Target, an archaeal DNA-binding protein: MTAAQDDELTRLRQQRLVEMREQMENQAISQMQEEEQAAAELQNKSNLAMAMKTVLSSEARERLARLELSRPELAEQVRQQLADLDKEGRISIPVSDLSLKKILAGLEEKKHNSSIRRI

Starting binder, a 117-residue nanobody: DVQLVESGGGVVQPGGSLRLSCVASGYTVVLLDIGWYRQAPGKEREKVAHINLFDTTKYADSAKGRFTISRDESKNTVYLQMNSLRPEDTAAYYCRAETFFTRTDYWGQGTLVTVSS

Predicted structure:
């Protein structure tokens, strides 16, 4: 190997080490961001669960808990929307089981109809 | 796509009564937050009455004790019962609805109420 070839090989090795370090750092940042997102979601779920103790009657909370067993994403969306409406002062608390039942029945009817294609 | 059609407007003498109807189509009235608004000639549109998804009602001071908003799920309709009507209640009355999840606003075309001798 010539001196010029030896210098180039050394530079390529140093460049590779820098690239590997950057890759490892990016992976660590991505993992931290995923953990932060997971922690934020857990905190929001806890906050919503606490809010529902005042927003919903006990019977209504039980109904929503039953919905969560089969439709967890829908149950969470309903909790979030009820919490938002309460924050805006647009609902009367506690929301009764009868009122929640009507809302959920309306959502099921809409979803059933939307599963029918236009054509 | 939500459509709202108002009806029940007309000409009535002071002290008379009218019942306005707002028929919703394309969406269940159970999932609608619904209000009645009115606009007299040369005036700004104002909220008169409101019923939320949980059947809680609110009224403007000018309507309290005289107007009643109610929901009929079987007909997919919201009513405004207007009693003890006064000349100052003369206006175009509009139904406004807001959907539960998307919070999208819809307006009807309006129905005219005239209170005169």
């Amino acid at each position: 190997m010539t001196a010029a070839q030896d210098d180039e090989l050394t530079r390529l090795r140093q460049q590779r080490l820098v690239e590997m370090r950057e890759q490892m750092e990016n992976q660590a940042i991505s993992q931290m961001q995923e953990e932060e997102q997971a922690a934020a979601e857990l905190q929001n779920k806890s906050n919503l669960a606490m809010a529902m103790k005042t927003v919903l009657s006990s019977e209504a909370r039980e109904r929503l808990a039953r919905l969560e067993l089969s439709r967890p994403e829908l149950a969470e969306q309903v909790r979030q929307q009820l919490a938002d409406l309460d924050k805006e002062g647009r609902i009367s608390i506690p929301v009764s089981d009868l009122s929640l039942k009507k809302i959920l029945a309306g959502l099921e009817e809409k979803k059933h109809n939307s599963s029918i294609r236009r054509i | 796509d939500v459509q709202l059609v108002e009806s029940g407007g007309g000409v009535v003498q002071p002290g008379g009564s009218l019942r306005l109807s707002c028929v919703a189509s394309g969406y269940t009235v159970v999932l609608l937050d619904i209000g009645w608004y009115r606009q007299a000639p040369g005036k700004e549109r104002e909220k008169v009455a409101h019923i939320n998804l949980f059947d809680t009602t609110k009224y403007a001071d000018s309507a309290k004790g005289r107007f009643t908003i109610s929901r009929d799920e079987s007909k997919n309709t919201v009513y405004l019962q207007m009693n003890s009507l006064r000349p100052e209640d003369t206006a175009a009355y509009y139904c406004r609805a807001e959907t539960f999840f998307t919070r999208t606003d819809y307006w009807g075309q309006g129905t005219l109420v005239t209170v005169s001798s």

The site is mostly helical. Target residues Leu82, Leu85, Ile103 and Leu107 form a hydrophobic surface together with Ile91 and Val95 from a loop, while Gln81, Glu88, Arg90 and Lys102 offer polar and charged partners. Numbering runs sequentially along each chain and follows no antibody scheme. All structures and binding effects here come from computation, not measurement.

Each trial modifies the working design, the best so far.

## Trial 1: L31K and K58I

Binder Leu31, in CDR1, rests against target Ile103, Gly106 and Leu107, while Lys58, in CDR2, grazes Gly89. Modelled with the target, the L31K and K58I variant seems about as good a binder as the start, and is not kept. Lys31 hydrogen-bonds to the backbone of target Ala105. Binder Phe100 and Phe101 gain contacts, but framework Glu73 loses its salt bridge to target Lys102, so gains and losses may cancel.

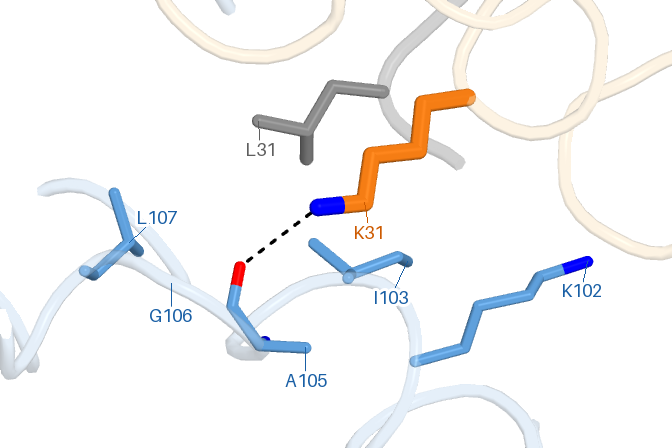
L31K, with the old side chain gray, the new one orange, and target residues including Ile103, Ala105 and Leu107 blue. Here and below, any dashes link polar atoms that lie close in one sampled model; the text follows the consensus of the predictions, so the two can differ.

## Trial 2: K58R

K58R keeps the positive charge at the binder position that skims target Gly89. Predicted affinity is essentially unchanged, and Lys58 stays. The arginine finds no lasting partner, which suggests a peripheral position.

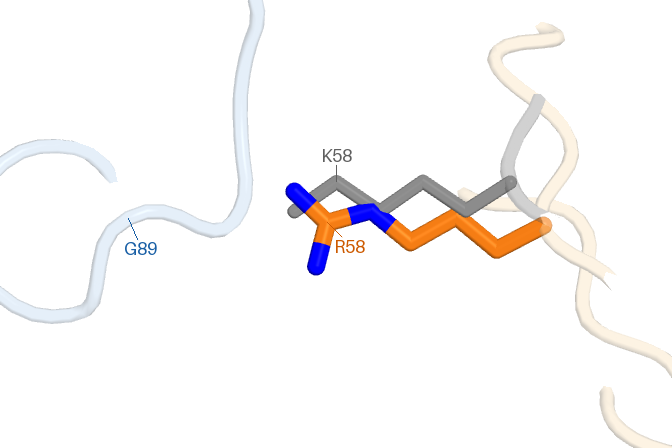
K58R with target Gly89.

## Trial 3: L53V

Binder Leu53, in CDR2, has no consistent contact with the target. Carrying L53V, the nanobody is predicted to bind better than the working design, and the substitution is kept. Val53 lightly touches target Ile103, and neighbouring binder Phe54 now reaches Leu85. The shorter side chain may let the loop settle against the hydrophobic surface.

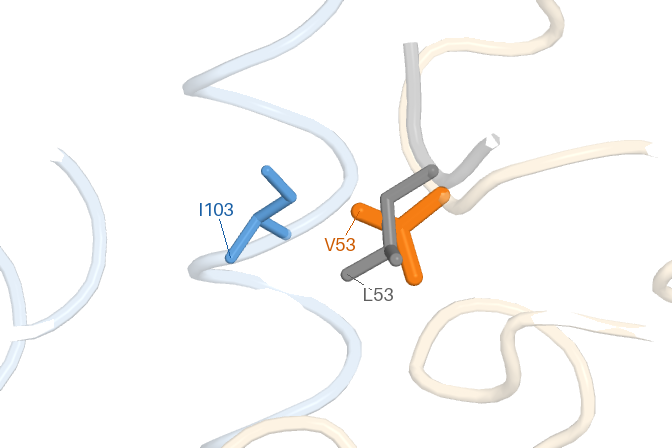
L53V with target Ile103.

## Trial 4: T28L and E98Q

Binder Thr28, in CDR1, lies against target Gly106, and Glu98, in CDR3, forms a salt bridge with Arg90. Following T28L and E98Q, the target is expected to be bound far more weakly, so both are dropped. No reliable bound arrangement emerges. Neutralizing a partner of Arg90 is a plausible cause, though the bulkier leucine could also contribute.

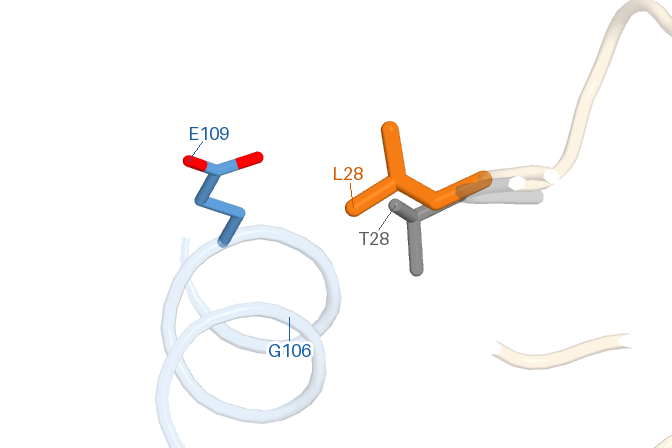
T28L with target Gly106 and Glu109.

## Trial 5: F100Y

Binder Phe100, in CDR3, contacts target Gln81, Leu85 and Ile103, and its backbone hydrogen-bonds to Gln81. Predicted affinity for the F100Y variant drops sharply, and Phe100 stays. The variant's placement is uncertain, but the added hydroxyl may be costly to bury among hydrophobic side chains.

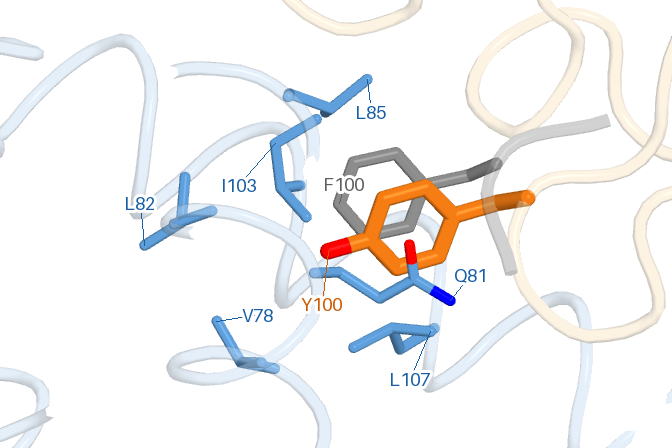
F100Y with target residues including Gln81, Leu85 and Ile103.

## Trial 6: F100E and R103H

F100E puts a charge where the binder's ring meets target Leu85 and Ile103. R103H replaces a CDR3 arginine that pairs with target Glu88 and sits near the like-charged Arg90. With these substitutions, computed affinity falls steeply, and neither is kept. The new contacts cannot be assigned, but burying a carboxylate and giving up a salt bridge could each hurt.

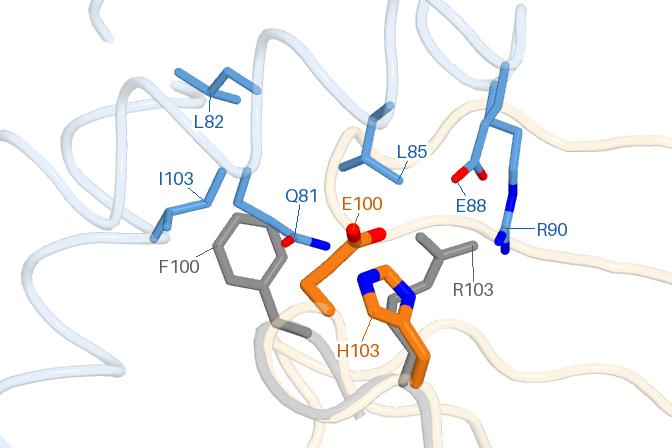
F100E and R103H laid onto the earlier design's pose, with target residues including Leu85, Glu88 and Arg90.

## Trial 7: L31Y and R103Q

Binder Leu31 sits against target Ile103, Gly106 and Leu107, and binder Arg103 pairs with Glu88. In the modelled complex, the L31Y and R103Q variant appears a much weaker binder and is set aside. Its position on the target is unresolved. Tyrosine may crowd the helix and glutamine cannot form a salt bridge, but the effects are not separable.

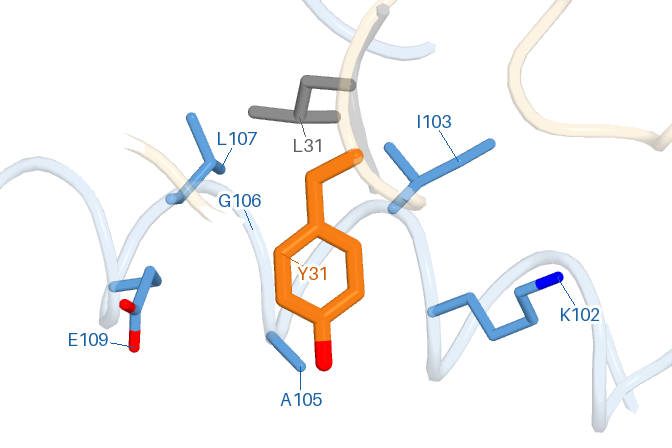
L31Y with target residues including Ile103, Gly106 and Leu107.

## Trial 8: F54Y and F101L

Binder Phe54, in CDR2, nestles among target Leu82, Leu85, Ile91, Val95 and Ile103. Binder Phe101, in CDR3, meets Gln77, Val78, Gln81 and Leu107. Predicted affinity after F54Y and F101L is greatly reduced, and the pair is dropped. No dependable structure shows whether the cause is a hydroxyl in nonpolar surroundings or the smaller side chain at 101.

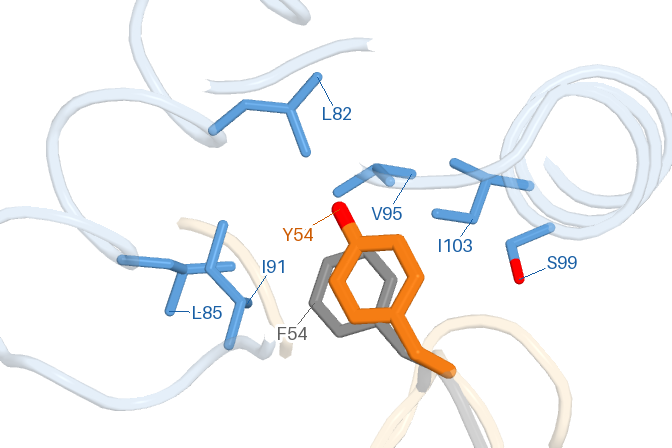
F54Y laid onto the earlier design's pose, with target residues including Leu82, Ile91 and Val95.

## Trial 9: F100L

F100L removes the binder's ring from target Gln81, Leu85 and Ile103 while keeping the position hydrophobic. Carrying it, the binder is predicted to bind worse than the working design, which stands. The new geometry is uncertain. The loss is milder than with tyrosine, suggesting that leucine suits the chemistry but fills the space less well than phenylalanine.

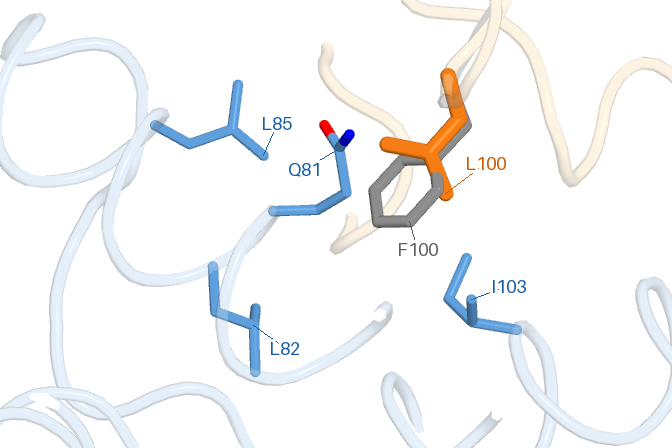
F100L with target Gln81, Leu82, Leu85 and Ile103.

## Trial 10: V30A

Binder Val30, in CDR1, leans on target Lys102. Following V30A, the target is expected to be held less well, so valine stays. The variant cannot be placed reliably, but alanine may be too short to maintain contact with the helix.

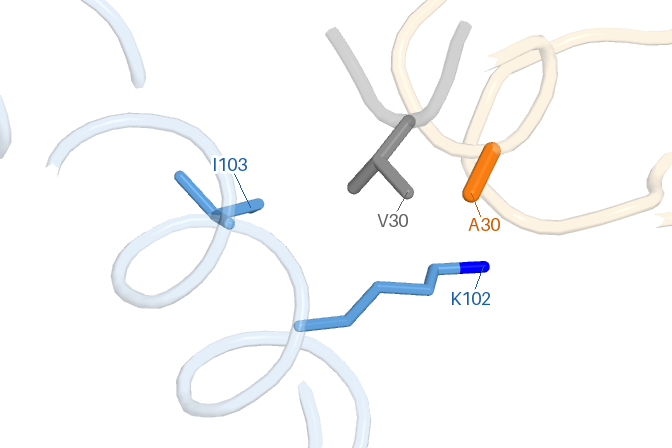
V30A with target Lys102 and Ile103.

## Trial 11: F54L

F54L replaces the binder ring that touches target Leu82, Leu85, Ile91, Val95 and Ile103. Predicted affinity stays about the same, and the working design keeps Phe54. Leu54 retains only Ile91 and Val95, but binder Phe100 reaches Leu82 and the Phe101 backbone hydrogen-bonds to target Gln81. These gains may offset the missing ring.

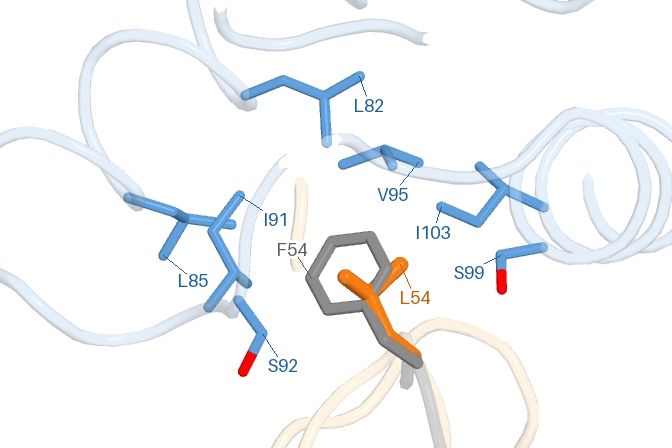
F54L with target residues including Ile91, Val95 and Ile103.

## Trial 12: F101L

Binder Phe101 lies against target Gln77, Val78, Gln81 and Leu107. With F101L alone, computed affinity rises, and the substitution is carried forward. Leu101 still meets Gln77, Val78 and Leu107, while its backbone and binder Arg103 both gain hydrogen bonds to Gln81. A smaller side chain may let CDR3 approach that glutamine more closely. The result also points to F54Y as the damaging substitution in trial 8.

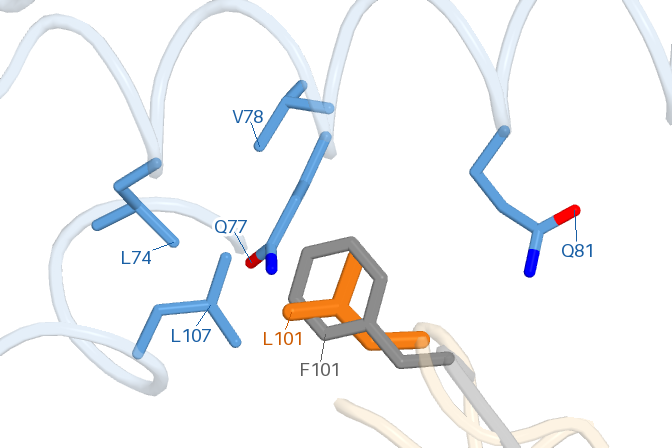
F101L with target residues including Gln77, Val78, Gln81 and Leu107.

## Trial 13: Y27L and D105I

Binder Tyr27, in CDR1, rests on target Lys110, while Asp105, in CDR3, has no persistent target partner. The modelled Y27L and D105I variant seems a stronger binder and becomes the working design. Leu27 still meets Lys110 and Ile105 gains no partner, so the contacts neither explain the gain nor assign it to either substitution.

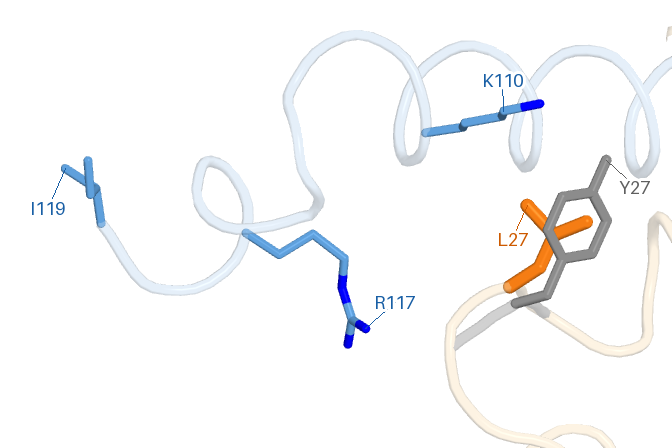
Y27L with target Lys110, Arg117 and Ile119.

## Trial 14: L27K and E98R

Binder Leu27 touches target Lys110, and binder Glu98 pairs with Arg90. Predicted affinity after L27K and E98R is much lower, and neither is kept. Lys27 only brushes Lys110, Arg98 sits close to Arg90, and binder Asp55 loses a salt bridge to target Lys102. Both substitutions bring positive charges together, making repulsion a likely cause.

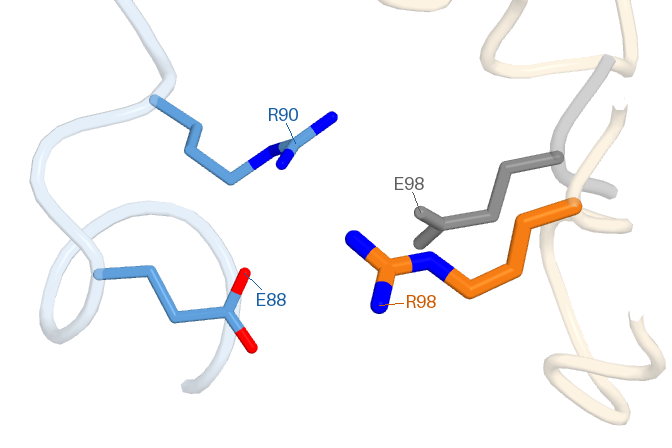
E98R with target Glu88 and Arg90.

## Trial 15: L31V, F54L and F100T

Binder Leu31, Phe54 and Phe100 all touch target Ile103, and both rings also meet Leu82 and Leu85. Carrying L31V, F54L and F100T, the binder is predicted to bind far worse, and the set is dropped. No trustworthy complex results. Earlier single substitutions make F100T a likelier cause than F54L, though shrinking all three side chains together may also matter.

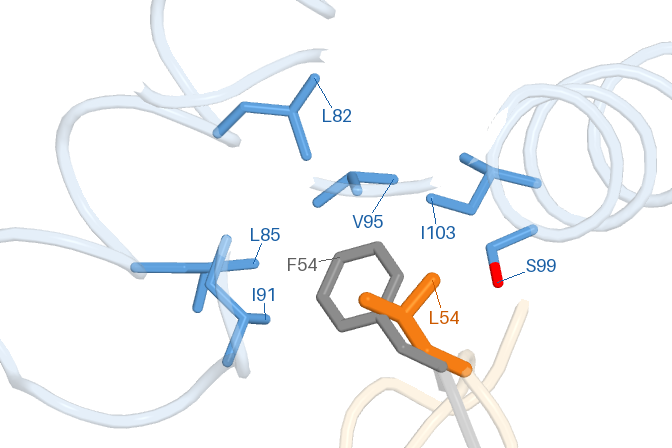
F54L with target residues including Leu82, Leu85 and Ile103.

## Trial 16: T28G, D33E and F54I

In CDR1, binder Thr28 contacts target Gly106 and Asp33 forms a salt bridge with Arg90. Binder Phe54 covers the hydrophobic surface around Leu85 and Ile91. Following T28G, D33E and F54I, the target is expected to be bound more tightly, and all three are kept.

Gly28 only skims Gly106, Glu33 preserves the salt bridge, and Ile54 meets target Ile91, Ser92 and Ser99. Elsewhere in CDR1, Val30 moves from target Lys102 to Gly106 and Leu107, Leu32 reaches Leu85, and Leu31 leaves Ile103 and Gly106. A flexible glycine and a longer acid may help the loop reseat, but no substitution is isolated.

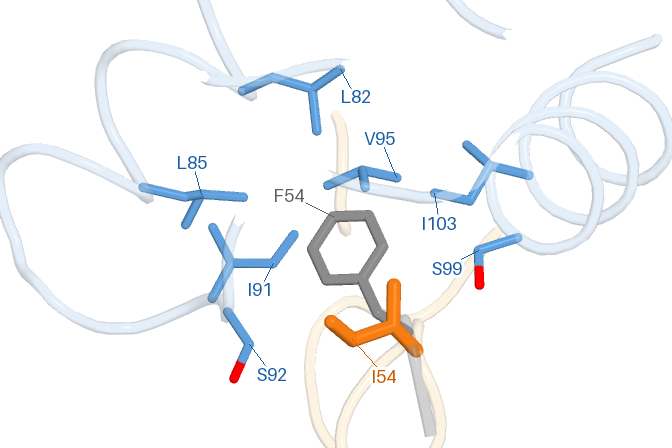
F54I with target residues including Ile91, Ser92 and Ser99.

## Trial 17: L32Y

Binder Leu32, in CDR1, now lies against target Leu85. Predicted affinity for the L32Y variant goes down steeply, and leucine stays. Tyr32 keeps Leu85, touches target Arg90 and hydrogen-bonds to Glu88, while binder Phe100 gains Val78. These added contacts do not explain the loss, although the ring may disturb the surroundings of nearby salt bridges.

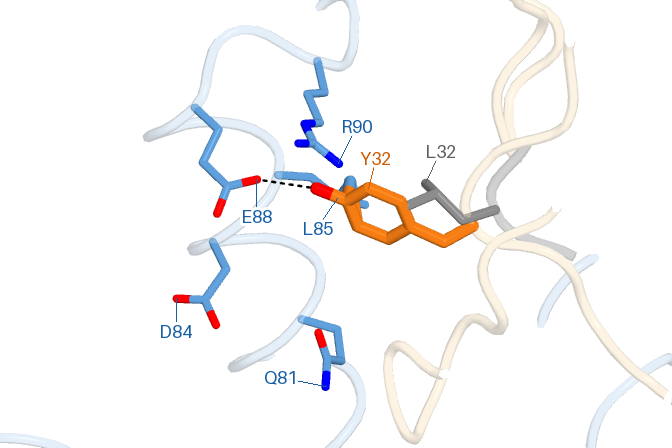
L32Y with target residues including Leu85, Glu88 and Arg90.

## Trial 18: E98Y

Binder Glu98 shares target Arg90 with Glu33. When E98Y is made alone, computed affinity falls sharply, and glutamate stays. The bound geometry is unclear, but every tested replacement of this acid accompanies a large loss, suggesting that its salt bridge matters.

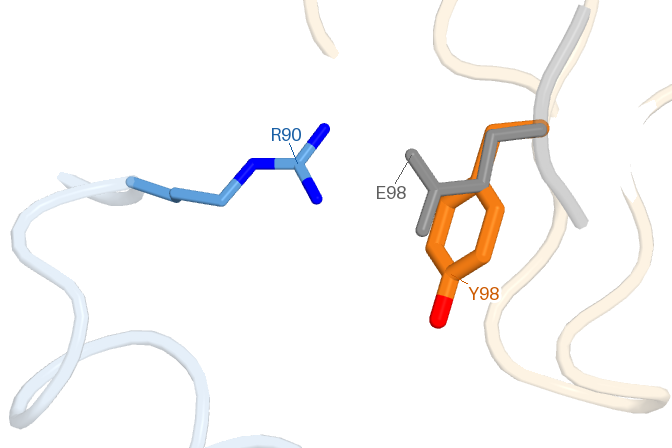
E98Y laid onto the earlier design's pose, with target Arg90.

## Final design

The best design overall comes from trial 16: DVQLVESGGGVVQPGGSLRLSCVASGLGVVLLEIGWYRQAPGKEREKVAHINVIDTTKYADSAKGRFTISRDESKNTVYLQMNSLRPEDTAAYYCRAETFLTRTIYWGQGTLVTVSS

It carries Y27L, T28G, D33E, L53V, F54I, F101L and D105I. It is predicted to bind far better than the start, with a confidently modelled interface.

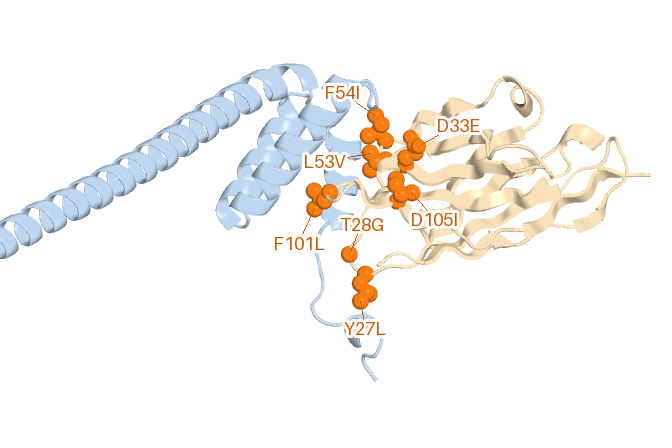
The final complex, with the target pale blue, the binder pale orange and side chains that differ from the start as orange spheres.

## What the target wants

The predictions favor a closely fitted hydrophobic centre. Binder Phe100 spans target Leu82, Leu85, Ile103 and Leu107, and neither leucine nor tyrosine matches it. Smaller aliphatic side chains do better at 53 (valine) and 101 (leucine), the only individually isolated gains. Position 54 accepts phenylalanine or leucine, and isoleucine in the final combination. In CDR1, Val30 is preferred to alanine and Leu32 to tyrosine.

Around that centre, the predictions favor complementary polar groups. Binder acids at 33 and 98 face target Arg90, with the clearest evidence for Glu98. Binder Arg103 pairs with Glu88 and joins the CDR3 backbone in hydrogen-bonding to Gln81, though it is never varied alone. Binder Asn52, bonded to the Arg90 backbone, and Glu73, paired with Lys102, remain untested.

The predictions disfavor tyrosine at 32, 54 or 100, smaller side chains at 30 or 100, and loss of the negative charge at 98.